# Minibinder substitutions against a winged helix protein

The target was a winged helix DNA-binding domain-containing protein from Bacteroidota.

Target sequence: MFKELNPLLHSELRLAIMSILVSVEEAEFSYLKQQTGATAGNLSVQIDKLNKAEYVEVIKTFKGKMPCTICKITPKGLEAFEEYVDALKSYITLPRV

Starting design: PPDEDDDDDEEFLFWLRFSNGDFDDDDDDDDDGNIFRRITRIVARLYSIVLSIMMNHPKRANPRALKLYLLVEEMARLLAAA

Folding the sequences together gives this model.
């Protein structure tokens, strides 16, 4: 039986953001933009959705004197991502007739 | 409190309109309910991202990166064989 896919994570861009943050623990907005290839506007909207779901923590700080936005995976986000990837496996490994 | 959160969500200007509201790439799939093609694209993108991090930014990668890479690589191989 196929497992349900979390609709918030069932998005190529939102899932890409999560995968980066799982892999590097925290990343600057510019790093996320570079790795995803997204526009800044779309990236900002998707990060906000993930933040409101409490999957991603958004920290506005400074790198020296320059403003800097840092995103970090939360424990809730890590759990949700792992469940999502496990659910993906059900679609790949289950018999298809 | 700063108004940035409000601006980011709903009332945000040109780039919210530009970036588009419901927001995700999953709506522009060309599959007519074929979730497996969408999953294939998702896995391919995950693989590319994690590989890039490990190859180009290994000092940033935490131990979960290798674990995720191996998992996604195996999924990508299984999808390619199908």

All structures and binding outcomes described here came from computational prediction, not from measurement.

## Step 1: F23Y and L68Y

With F23Y and L68Y, the design ranked about level with the start, which remained the current lead. Binder Y23 rested on target V45 as the phenylalanine had. On helix 3, Y68 kept the leucine's contacts with target S19 and F81, reached V22 and hydrogen-bonded to S19. Binder S52, however, lost its hydrogen bond to target Q35, so gains and losses may have cancelled.

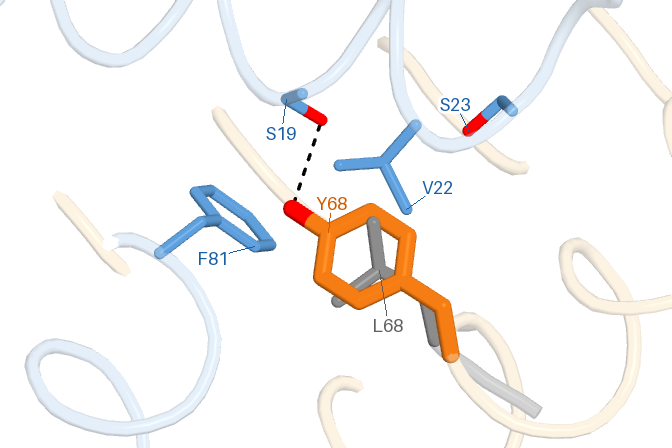
Binder L68Y is shown with target S19, V22, S23 and F81, with the old side chain gray, the new one orange and target residues blue. In every panel, a dashed line is a polar contact in that particular model; the text goes by what most predictions agree on, which may be fewer bonds.

## Step 2: L16V, D25N and I53M

The combination of L16V, D25N and I53M ranked lower than the current lead. Binder position 16 stayed off the target, and N25 only grazed target Q46. On helix 2, I53 had sat against target I20 and V24, whereas methionine lay against S23, Y31 and Q35. Leaving that hydrophobic pair was a plausible cost, as was the lost salt bridge between binder R60 and target E28.

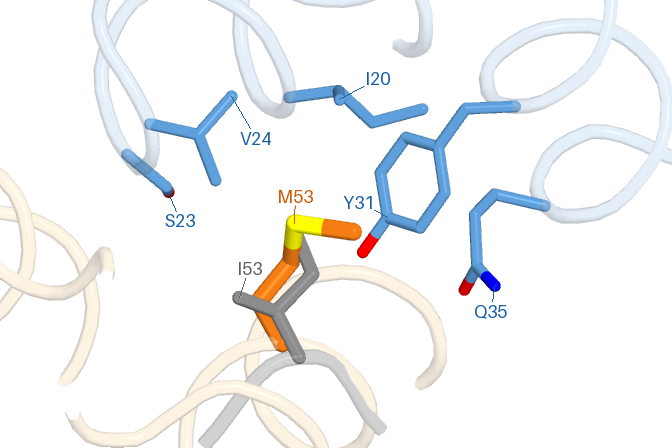
Binder I53M is shown with target I20, S23, V24, Y31 and Q35.

## Step 3: G21Q, I53L and M75E

The modelled interface deteriorated sharply with G21Q, I53L and M75E. The binder could not be placed reliably, leaving only the old contacts to reason from. Binder G21 had made no stable contact, I53 had covered target I20 and V24, and M75 had lain against target K89 and I92. A carboxylate beside I92 may have been costly, but no substitution was isolated.

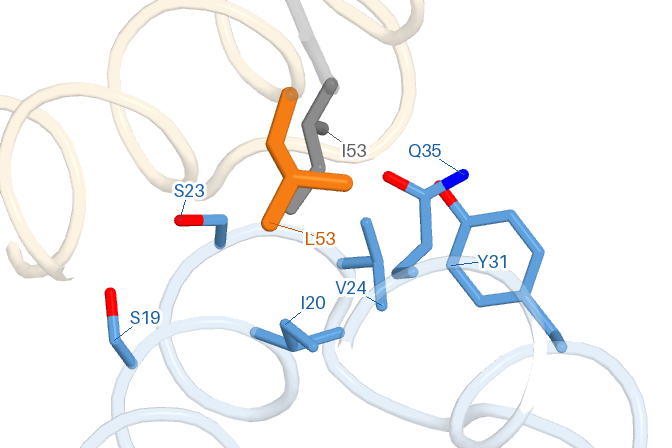
Binder I53L is shown with target S19, I20, S23, V24, Y31 and Q35.

## Step 4: D8E and I49F

Introducing D8E and I49F was computed to be unfavorable. Binder E8 merely brushed target K63 and M66. I49 had fitted against target A16 and I20; the phenylalanine kept A16 but exchanged I20 for T36. Binder R45 gave up its hydrogen bond to the target T36 backbone and paired with E12, suggesting that the ring crowded this site.

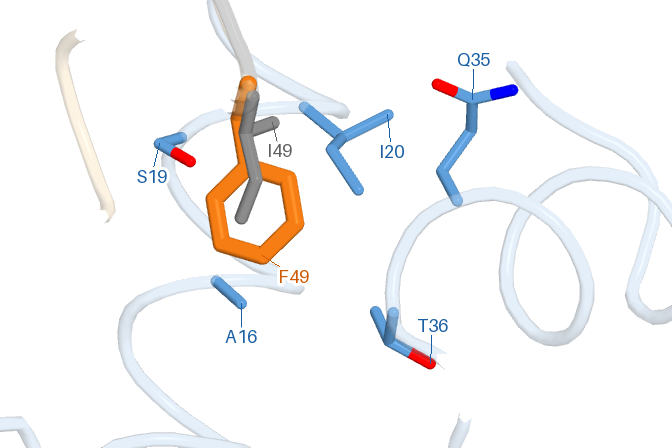
Binder I49F is shown with target A16, S19, I20, Q35 and T36.

## Step 5: R38N and A61Y

R38N with A61Y also ranked lower. Binder R38 had lain along target H10 and hydrogen-bonded to its backbone, a reach the shorter asparagine apparently lacked. Y61 found no lasting partner, where alanine had brushed target S23. The binder shifted, and its R60 lost target E28 and Y31.

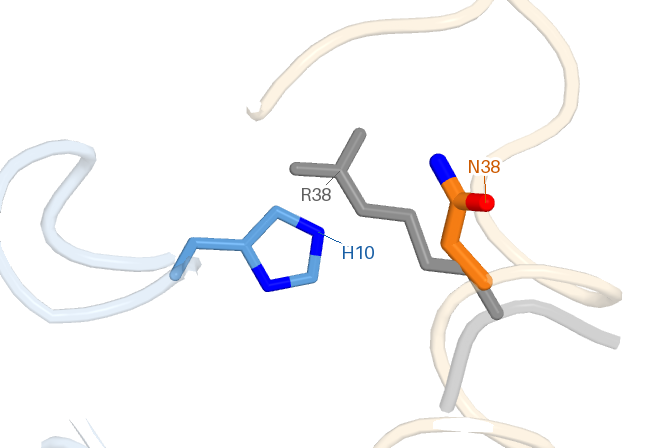
Binder R38N is shown with target H10.

## Step 6: F23I, I53L and A61G

Together, F23I, I53L and A61G made the modelled interface deteriorate. Binder residue 23 moved from target V45 to G41, and G61 lost the alanine's light touch on target S23. L53 kept target I20 but traded V24 for Y31, while binder R60 let go of target V24, E26 and E28. Since this complex was still placed, I53L alone probably did not explain step 3.

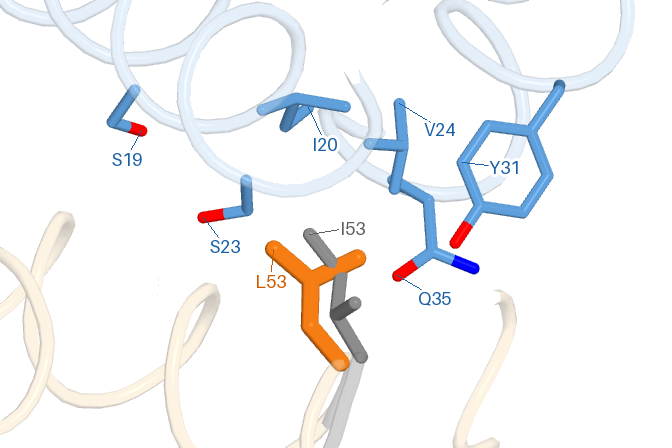
Binder I53L is shown with target S19, I20, S23, V24, Y31 and Q35.

## Step 7: E4A, D22Y and D25E

E4A, D22Y and D25E left the ranking essentially unchanged and were not kept. None of these binder loop positions had held a stable contact. A4 still had none, Y22 skimmed target V45 and E25 met target N42. Meanwhile, binder F23 lost target V45 and binder S52 lost target Q35, perhaps offsetting those additions.

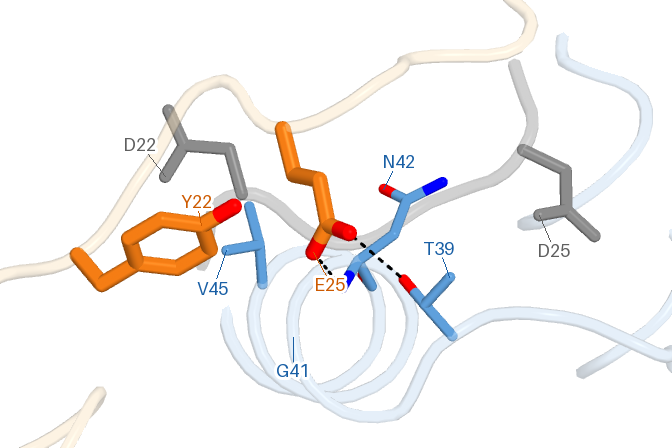
Binder D25E and D22Y are shown with target T39, G41, N42 and V45, the old binder laid onto the new pose.

## Step 8: I39L, I49D and R64Q

A design carrying I39L, I49D and R64Q ranked far lower, with no dependable binding geometry. Binder I39 had nestled against target L88, Y91 and I92. R64 had contacted target V22 and L78, bonded to the V22 backbone and formed a salt bridge with E25, which neutral glutamine could not reproduce. I49D put a charge where isoleucine had met hydrophobic target A16 and I20. Either polar substitution could have done the damage, and the leucine was not ruled out.

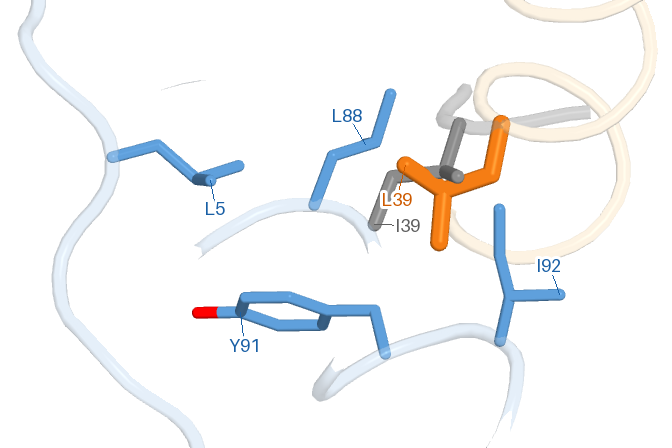
Binder I39L is shown with target L5, L88, Y91 and I92.

## Step 9: F36Q and I39V

F36Q and I39V were computed to be roughly neutral, so the current lead stood. Binder F36 had touched target F2, Y91 and R96; glutamine retained only Y91 but hydrogen-bonded to its backbone. The smaller V39 held target L88 and Y91 while losing I92. The new bond may have compensated for reduced packing.

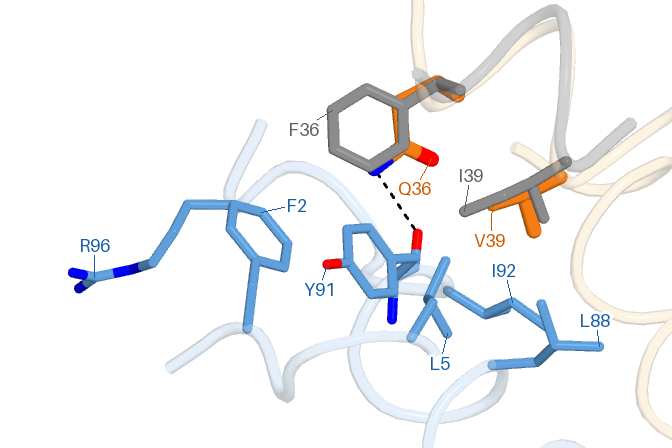
Binder I39V and F36Q are shown with target F2, L5, L88, Y91, I92 and R96.

## Step 10: D26T, R38Q and I53S

D26T, R38Q and I53S were computed to be strongly unfavorable. Binder T26 lost a marginal contact with target S11, and Q38 no longer held target H10. Small, polar S53 gave up packing against target I20 and V24, only skimming S23, Y31 and Q35. The binder shifted, plausibly because both ends of helix 2 had loosened.

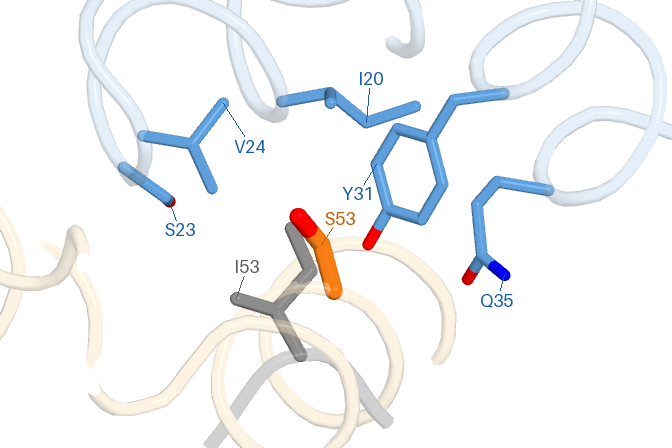
Binder I53S is shown with target I20, S23, V24, Y31 and Q35.

## Step 11: I35M, I42M and L46M

With I35M, I42M and L46M, the modelled interface improved, and this design became the current lead. All lay on binder helix 2. I42 had only grazed its neighbors, whereas M42 settled against target H10, S11, L15 and Y84. M46 kept target L15 and added F81, while residue 35 switched from target Y91 to L5. Long, flexible methionines probably filled space that the branched residues had left open, although their separate shares were unknown.

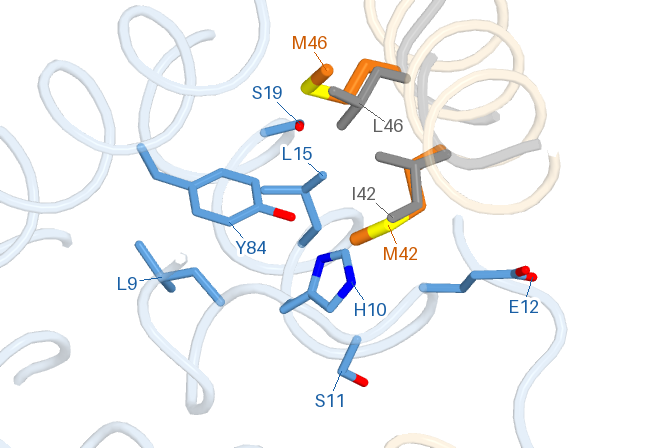
Binder I42M and L46M are shown with target L9, H10, S11, E12, L15, S19 and Y84.

## Step 12: F18Q, A65R and E74I

Adding F18Q, A65R and E74I gave a design that ranked lower. Binder residue 18 still just brushed target D48, and I74 lost a faint contact with target K89. A65 had sat against target S23; arginine instead reached V22 and L78 and bonded to the V22 backbone. Binder N62 lost its own bond to that backbone and R64 lost its V22 packing, so the arginine seemed to compete with its neighbors.

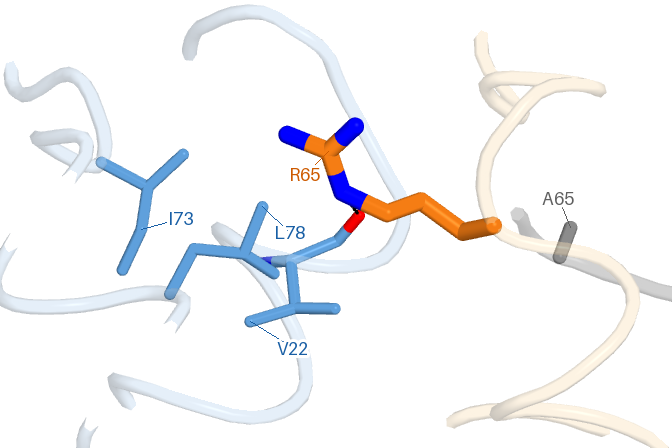
Binder A65R is shown with target V22, I73 and L78, the old binder laid onto the new pose.

## Step 13: P1S and E74S

P1S with E74S ranked higher, and both were carried into the current lead. Binder residue 1 had no stable target contact before or after. S74 dropped the glutamate's slight touch on target K89, and binder L68 lost target S19. These contacts did not explain the gain.

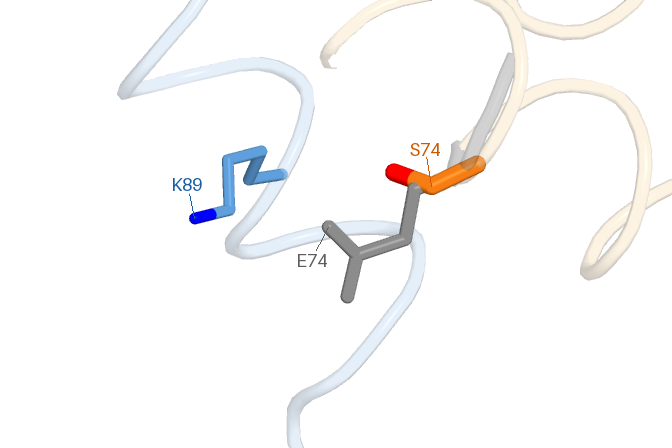
Binder E74S is shown with target K89.

## Step 14: I53V, H57R and N62I

The modelled interface deteriorated when I53V, H57R and N62I were introduced. Binder V53, shorter than isoleucine, lost target I20 and scarcely reached V24. R57 stayed against target Y31 but lacked the histidine's hydrogen bond. I62 kept the backbone-to-backbone bond with target S23, yet could not make the asparagine's side-chain bonds to target V22 and E25.

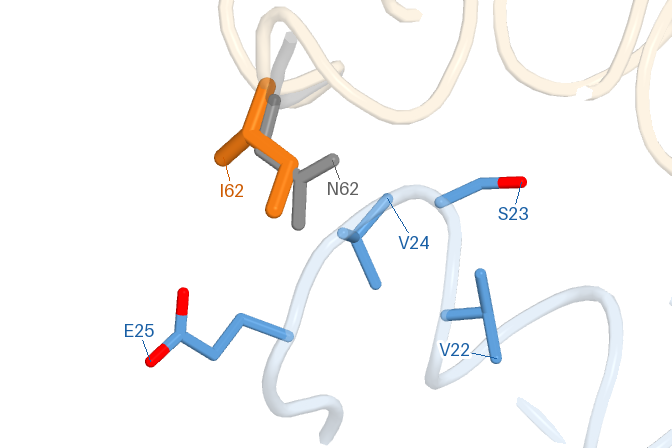
Binder N62I is shown with target V22, S23, V24 and E25.

## Step 15: R37M and N62I

R37M and N62I ranked about even with the current lead, which was retained. Binder position 37 remained clear of the target. I62 again lost the hydrogen bonds to target V22 and E25, but kept the S23 backbone bond and lay against S23, V24 and E25. That tolerance pointed to I53V or H57R as the likelier cost in step 14.

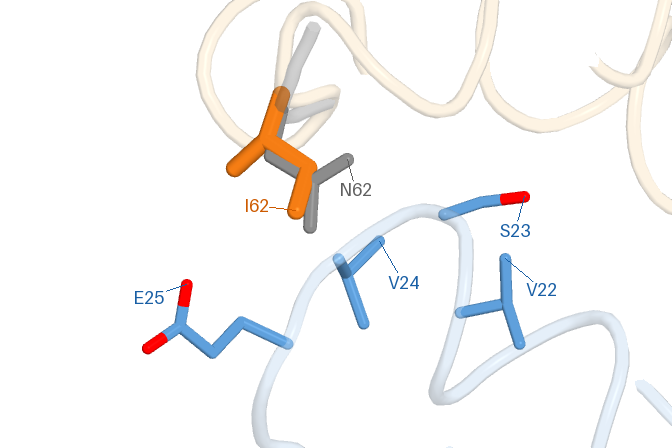
Binder N62I is shown with target V22, S23, V24 and E25.

## Step 16: R45A and I49A

R45A and I49A made little difference to the ranking and were not adopted. Binder residue 45 lost target A16 and the bond to the T36 backbone, touching E12 instead. A49 only skimmed target A16, S19 and I20, where isoleucine had packed. The binder shifted and its D27 formed salt bridges with target R14 and K49, which may have made up the loss.

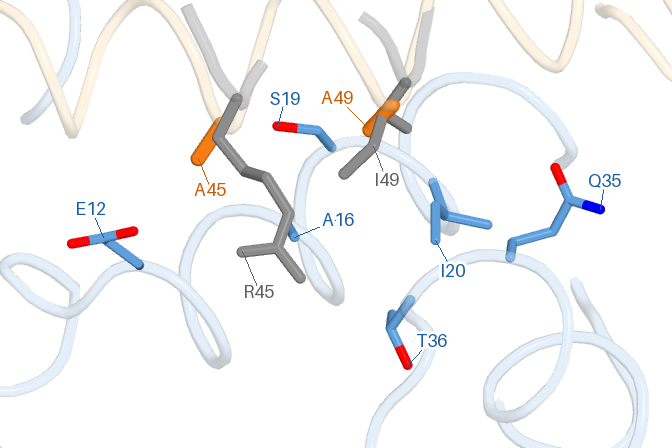
Binder I49A and R45A are shown with target E12, A16, S19, I20, Q35 and T36.

## The final design

The best design came from step 13 and carried P1S, I35M, I42M, L46M and E74S. It ranked far higher than the start, with a confidently predicted interface.

Final sequence: SPDEDDDDDEEFLFWLRFSNGDFDDDDDDDDDGNMFRRITRMVARMYSIVLSIMMNHPKRANPRALKLYLLVESMARLLAAA

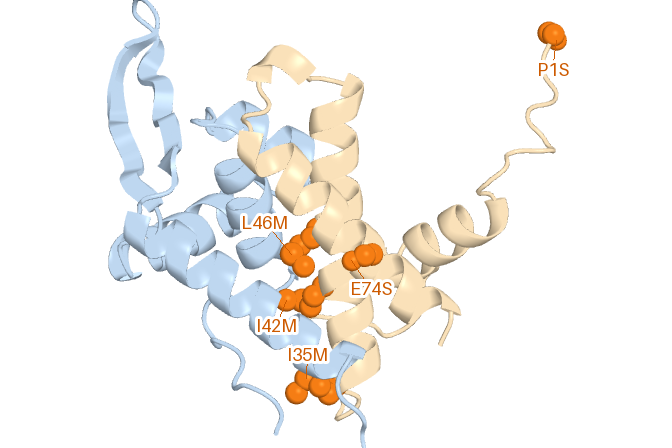
The whole final complex is shown with the target pale blue, the binder pale orange and side chains differing from the start as orange spheres.

## What this target wants from a binder

The predictions favored a hydrophobic face on binder helices 2 and 3. Methionines at binder 35, 42 and 46 succeeded as a set, with M42 and M46 covering target L15 and its surroundings. Binder I39, L71, M75, L78 and L79 supplied aliphatic packing across target V85, L88, K89, Y91 and I92. Isoleucine at binder 53 suited target I20 and V24: every design replacing it ranked lower, though each carried other substitutions.

Around this face, the favored designs kept polar anchors: binder R38 to the target H10 backbone, R41 to target E12, H57 to target Y31 and R64 to target E25. Binder positions 36, 62 and 68 tolerated different chemistry in the combinations tried.

With the same caution about grouped substitutions, the predictions argued against shortening binder R38, acidic residues at 49 or 75, an aromatic ring at 49 and arginine at 65. At binder 49, losing bulk appeared easier to accommodate than gaining bulk or charge.